# A nanobody against a putative Bacteroidota endonuclease

The site on this putative endonuclease from Bacteroidota posed a problem of mixed chemistry. A helix presented acidic side chains beside a phenylalanine, while neighbouring strands offered hydrophobic residues, basic residues and exposed backbone. A binder had to cover the nonpolar surface without stranding the polar groups among it.

Target sequence: MWAFLIFSTFSMKEFYVYAIKSLERNYIYVGMTDNPERRFDEHNSGKGKATKPYAPFRMIFLEKVGPREAARKREKYLKSGVGKEFLRNLI

Starting nanobody (VHH): QVQLVESGGGLVQVGGSLRLSCVVSGSDEEPIIMGWYRQAPGKRREMVADIRRSGNTIYAGSVKGRFTISRDNAKKTSYLQMNNVKPEDTGVYYCRLLQNRIYWGQGTQVTVSS

All structures and binding outcomes here were computed, and none was tested by experiment. Numbering is sequential along each chain and follows no antibody scheme. Each variant was made from the best design so far, called the reference, and compared with it.

## CDR2 and the acidic helix

With R52T, the variant was predicted to far outperform the starting design as a binder. The binder's Arg52 had lain against target Glu37 and Phe40 and formed a salt bridge with Asp41. Threonine gave up that bridge, kept the packing and hydrogen-bonded to Glu37. Binder Ser54 and Asn56 also gained hydrogen bonds to target Glu37 and Asp41, respectively, suggesting that the shorter side chain let the loop settle against the helix. This variant became the reference.

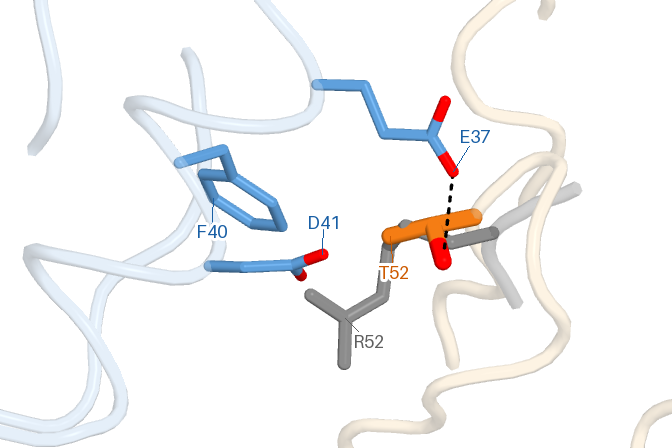
R52T is shown with the old side chain in gray, the new one in orange, and target Glu37, Phe40 and Asp41 in blue. Dashes in these pictures mark polar contacts in a single prediction; the text follows the consensus of the predictions, so the two can differ.

S54A, when placed in the reference, left predicted binding about where it was. Alanine lost the serine hydroxyl's hydrogen bond to target Glu37 but retained the backbone one, so the hydroxyl appeared to add little. Ser54 stayed.

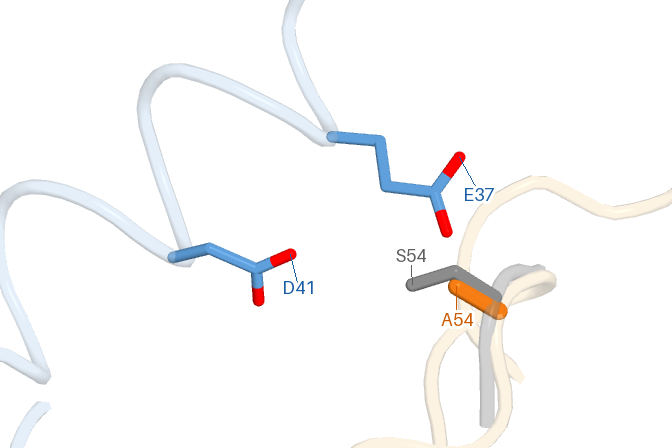
S54A is shown beside target Glu37 and Asp41.

## CDR3 along the strands

Here N100D raised predicted binding. Both asparagine and aspartate rested against target Lys64 and shared a backbone-to-backbone hydrogen bond with it, so the contacts alone did not explain the gain. A negative charge near the lysine may have added attraction with little change in shape. The swap was carried forward.

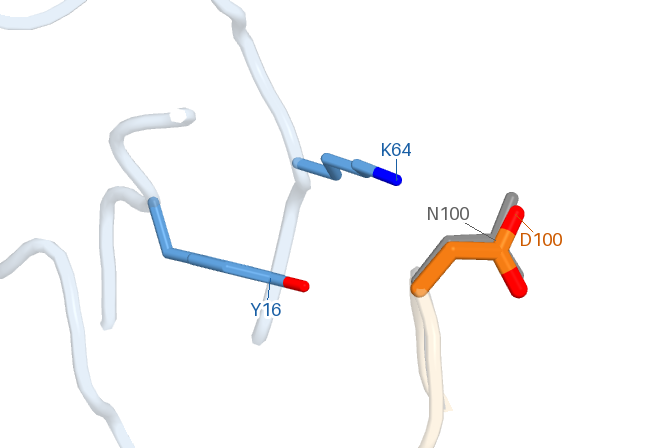
N100D is shown with target Tyr16 and Lys64.

After D100P, the nanobody was expected to bind much as before. Proline, which has no backbone NH, lost the hydrogen bond and packing with target Lys64 and leaned on Leu62 instead. Binder Ile32 also lost contact with target Pro36, as did binder Ile102 with target Phe61. The new nonpolar contact may have offset these losses. The reference kept Asp100.

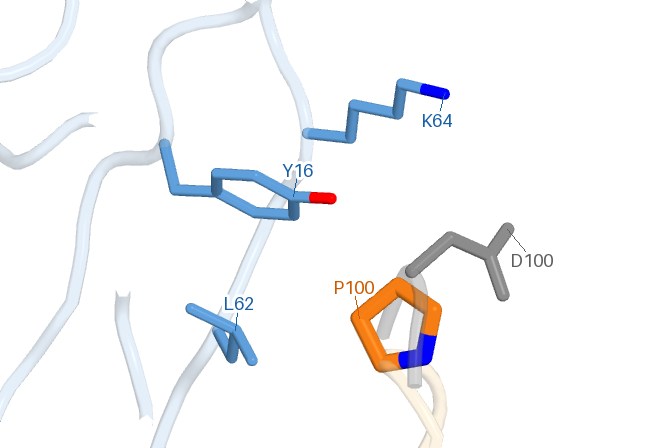
D100P is shown with target Tyr16, Leu62 and Lys64.

Following Q99A and I102V together, modelled binding was enhanced. Binder position 99 only grazed target Tyr16 and Leu62 with either residue, while Val102 kept isoleucine's contact with target Phe61 but not Ile60. Elsewhere, binder Ile32 reached target Tyr16, binder Ile33 reached target Met59, and binder Arg96 came near the like-charged target Arg58. Smaller side chains may have allowed closer seating, though neither swap could be credited alone. Both entered the reference.

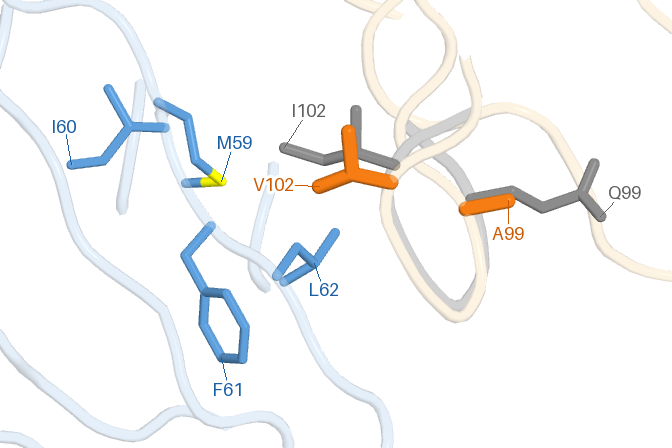
Q99A and I102V are shown with target Met59, Ile60, Phe61 and Leu62.

## The polar side chains of CDR2

With R53Y, the variant was predicted to match the reference. Binder Arg53 had held target Glu37 through a salt bridge and a backbone hydrogen bond, whereas tyrosine hardly met it. Framework Tyr37 also lost its packing against target Arg58. The salt bridge may have been worth little, as often happens when water competes for both charges. Arg53 was retained.

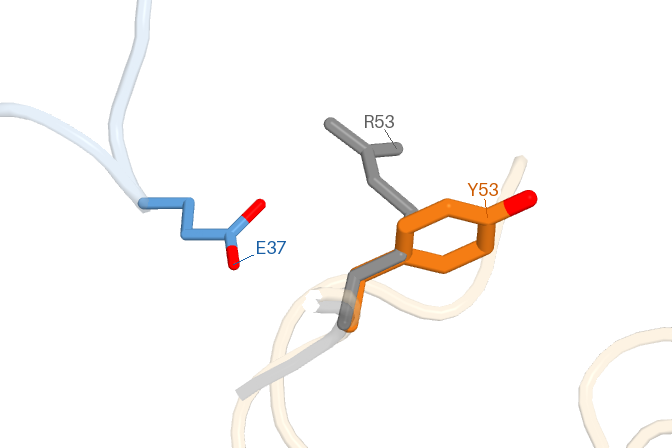
R53Y is shown beside target Glu37.

N56S, introduced into the reference, left computed binding essentially unchanged. Binder Asn56 had packed against target Asp41 and hydrogen-bonded to it, and the shorter serine scarcely reached it. That bond therefore seemed dispensable, but the swap was not adopted.

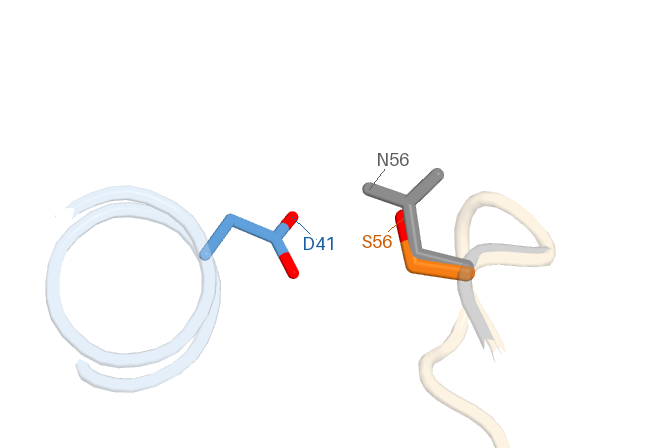
N56S is shown beside target Asp41.

## CDR3 and the hydrophobic patch

Here R101G lowered predicted binding. Neither arginine nor glycine made more than glancing contact with target Leu62, so the contacts offered no explanation. Glycine may have made CDR3 more flexible and thus costlier to order on binding. The reference kept Arg101.

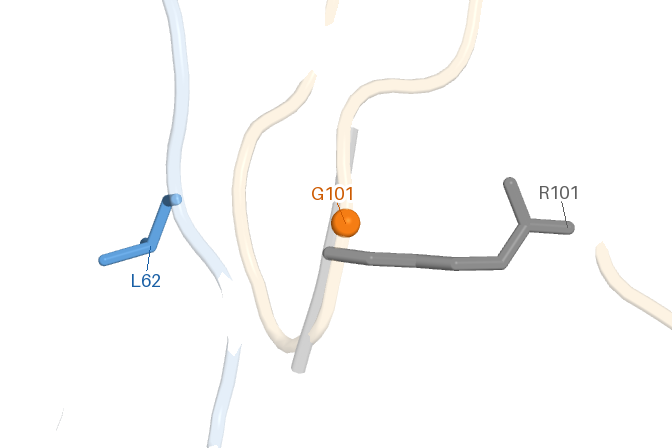
R101G is shown near target Leu62.

After V102Y, the nanobody was expected to bind more loosely. Tyrosine lay against target Phe61 just as valine had, and it found no new partner. The contacts did not reveal the cause, although a large ring with a polar tip may have fitted this nonpolar spot less comfortably. Val102 stayed.

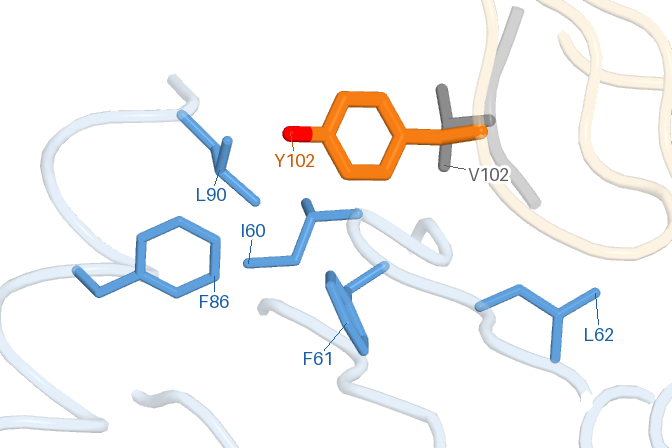
V102Y is shown with target Ile60, Phe61, Leu62, Phe86 and Leu90.

Following L98F, modelled binding was reduced. Binder Leu98 had rested on target Met59 and Leu62, and phenylalanine extended this to Ile60 and Phe61. However, binder Ile32 left target Tyr16, framework Arg45 left target Ile91, and binder Arg96 moved away from target Arg58. The rigid ring may have gained local contact by shifting the rest of the nanobody. The swap was dropped.

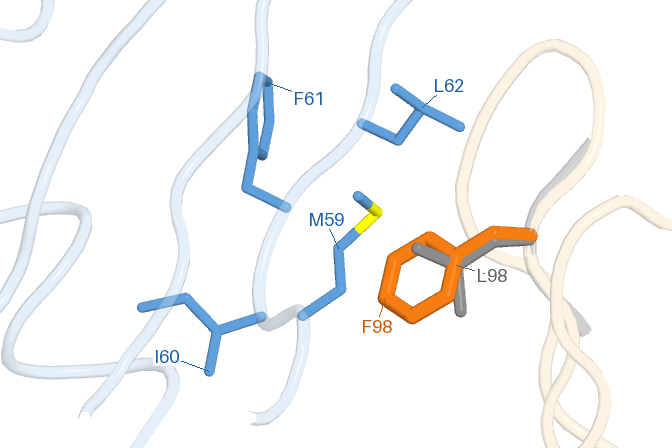
L98F is shown against target Met59, Ile60, Phe61 and Leu62.

With L98M, the variant was predicted to bind about as well as the reference. Methionine preserved the contacts with target Met59 and Leu62 and added Phe61, without losses elsewhere. Its flexible chain presumably adapted to the surface more readily than a ring could. Leu98 remained.

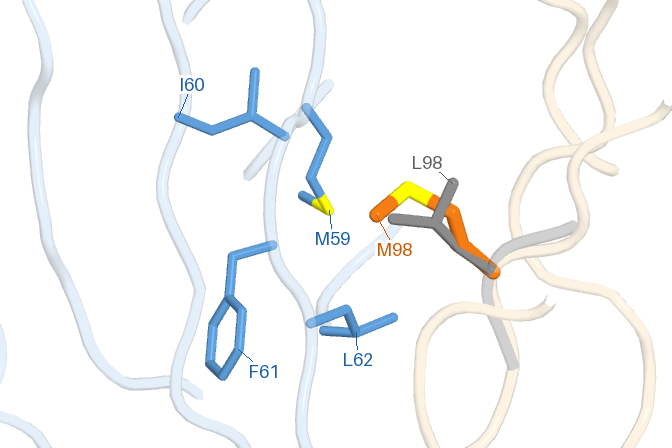
L98M is shown against target Met59, Ile60, Phe61 and Leu62.

R96L, when placed in the reference, shifted predicted binding sharply for the worse. Binder Arg96 had hydrogen-bonded to the backbone of target Met59 despite lying near target Arg58. Leucine made no lasting contact, and binder Arg45 also lost target Ile91. The long polar side chain's reach to the backbone apparently outweighed any repulsion between the arginines. Arg96 was kept.

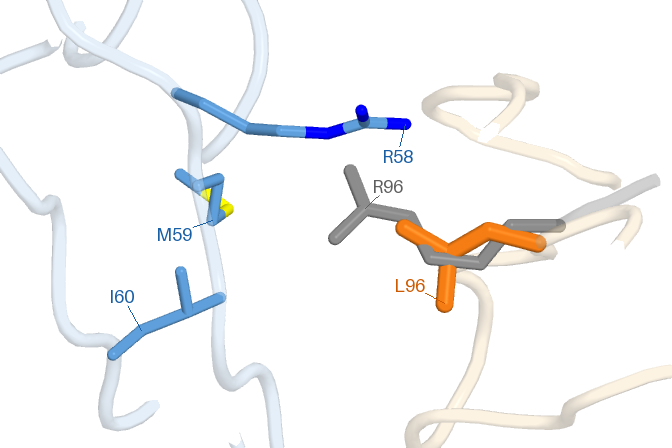
R96L is shown with target Arg58, Met59 and Ile60.

## The loops across helix and strands

Here R53Y and N56S, applied together, kept predicted binding steady. Binder Tyr53 and Ser56 only brushed target Glu37 and Asp41, giving up the salt bridge and hydrogen bonds of the original residues. Since these could be lost together, it seemed unlikely that each position had merely covered for the other in the single swaps. The reference was unchanged.

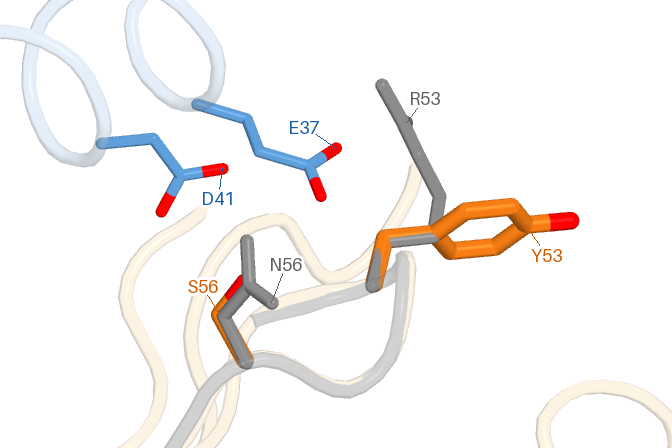
R53Y and N56S are shown with target Glu37 and Asp41.

After A99P, the nanobody was expected to bind far more loosely. Like alanine, proline only skimmed target Tyr16 and Leu62. Farther away, binder Arg44 gained a hydrogen bond to the backbone of target Ile91, but binder Ile32, Arg45 and Arg96 drew away from target Tyr16, Ile91 and Arg58, respectively. Proline's restricted backbone may have reshaped CDR3 and tilted the nanobody. Ala99 stayed.

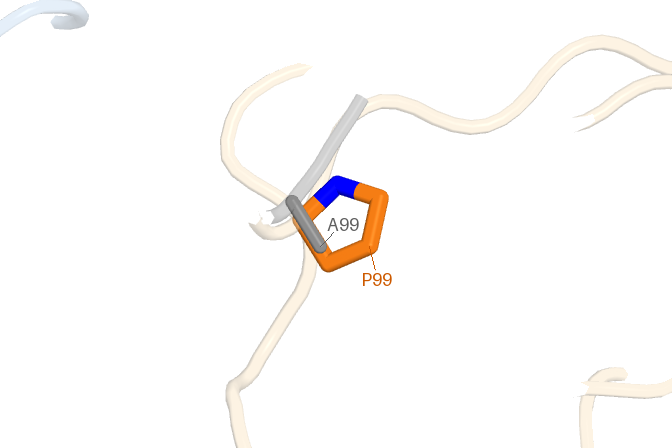
A99P is shown with no target residue close enough to be drawn.

Following I32P and N56S together, modelled binding was greatly reduced. In CDR1, Ile32 had covered target Tyr16, Pro36 and Glu37, whereas proline barely reached Glu37. Ser56 again lacked the hydrogen bond to target Asp41. Binder Glu29 lost its salt bridge to target Lys64, and binder Arg45 and Arg96 parted from target Ile91 and Arg58. Because N56S alone had been neutral, I32P was the likelier cause, though it was not tried separately. Neither swap was kept.

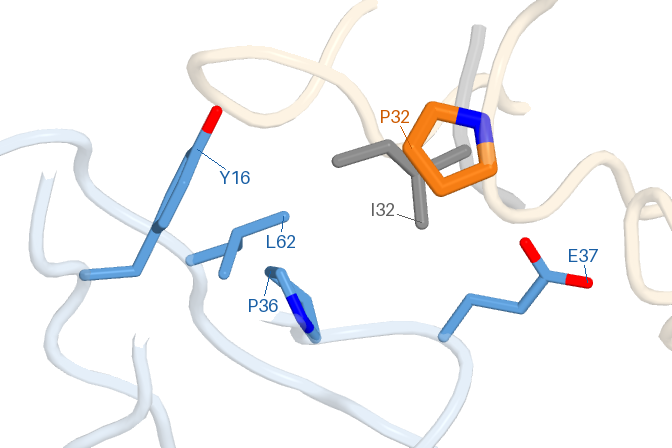
I32P is shown with target Tyr16, Pro36, Glu37 and Leu62.

With S54G, the variant was predicted to equal the reference as a binder. Glycine kept the backbone hydrogen bond to target Glu37 and lost the side-chain one, as alanine had. Both results suggested that this CDR2 position needed little beyond its backbone. Ser54 remained.

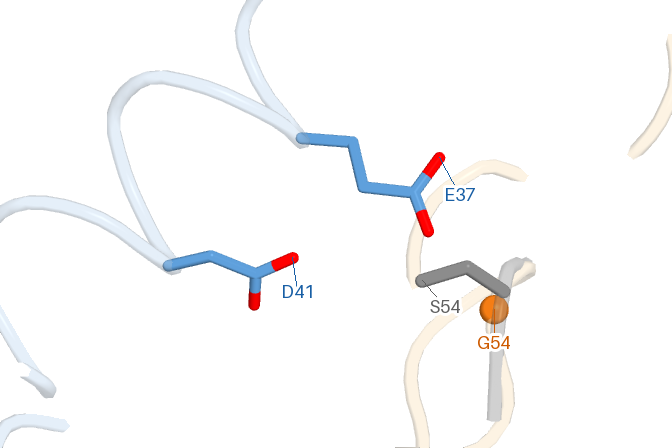
S54G is shown beside target Glu37 and Asp41.

## Around target Phe40 and Met59

I33V, made in the reference, shifted computed binding steeply downward. Binder Ile33 had spanned target Phe40 on the helix and Met59 on the strand, but valine, only one carbon smaller, held neither. Binder Ile32 moved from target Tyr16 to Leu62, binder Ile58 gained target Leu23, and framework Tyr37 and Arg45 lost their packing on target Arg58 and Ile91. An underfilled hydrophobic contact seemed to have unsettled the wider interface. Ile33 was retained.

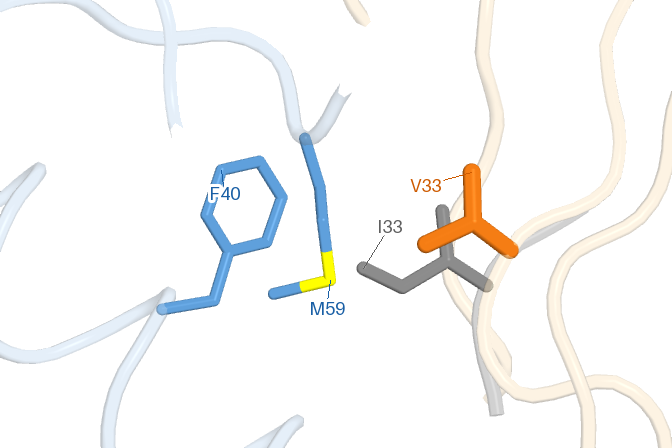
I33V is shown with target Phe40 and Met59.

Here E29W and D50Q together lowered predicted binding. Tryptophan gave up binder Glu29's salt bridge with target Lys64 and found no stable contact. Binder Asp50 had hardly touched target Arg58, while glutamine packed against both Arg58 and Phe40. The lost charge pair may have outweighed the new packing, but the swaps were not separated, so either could have been responsible. Both were dropped.

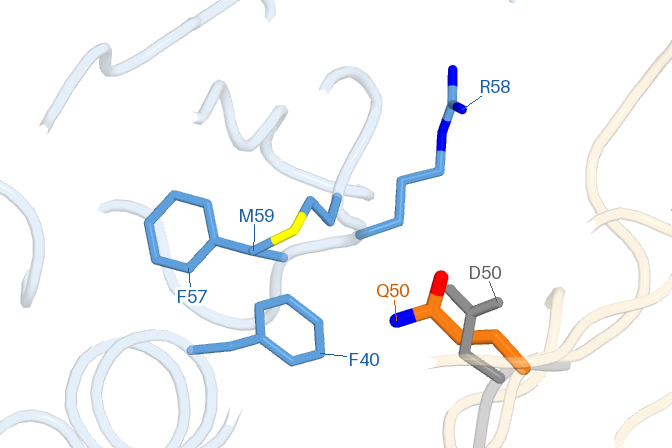
D50Q is shown with target Phe40, Phe57, Arg58 and Met59.

## The whole interface

The best design carried R52T, Q99A, N100D and I102V. It was predicted to bind far better than the starting nanobody, and its interface was modelled with confidence.

Final sequence: QVQLVESGGGLVQVGGSLRLSCVVSGSDEEPIIMGWYRQAPGKRREMVADITRSGNTIYAGSVKGRFTISRDNAKKTSYLQMNNVKPEDTGVYYCRLLADRVYWGQGTQVTVSS

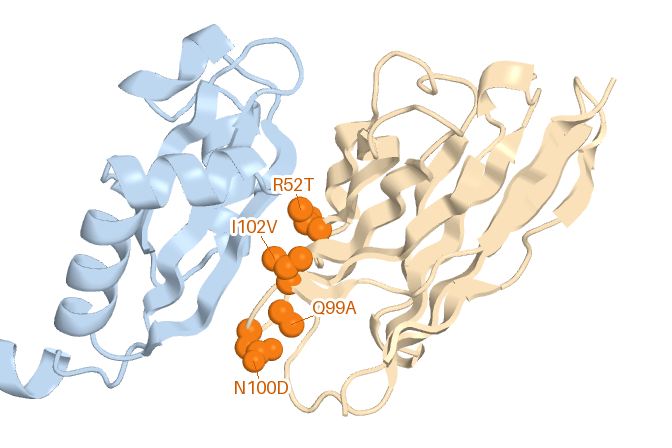
The final complex is shown with the target in pale blue, the binder in pale orange, and the side chains that differ from the start as orange spheres.

The predictions favored a binder with closely fitted aliphatic side chains over the target's nonpolar surface: Ile33 across target Phe40 and Met59, leucine or methionine at 98 over target Met59 and Leu62, and probably Ile32 against target Tyr16 and Pro36. They also favored binder Arg96 reaching the backbone of target Met59, binder Asp100 beside target Lys64, and the small Ala99 and Val102 as a pair in CDR3.

At the acidic helix, the models strongly preferred threonine to arginine at binder position 52, while positions 53, 54 and 56 tolerated the swaps tried. They disfavored aromatic rings at binder positions 98 and 102, shortening Ile33, leucine at 96, glycine at 101, proline at 99 and probably at 32, and E29W combined with D50Q. Overall, they favored side chains that let CDR1, CDR3 and the framework rest on the target together over those that added contact at a single spot.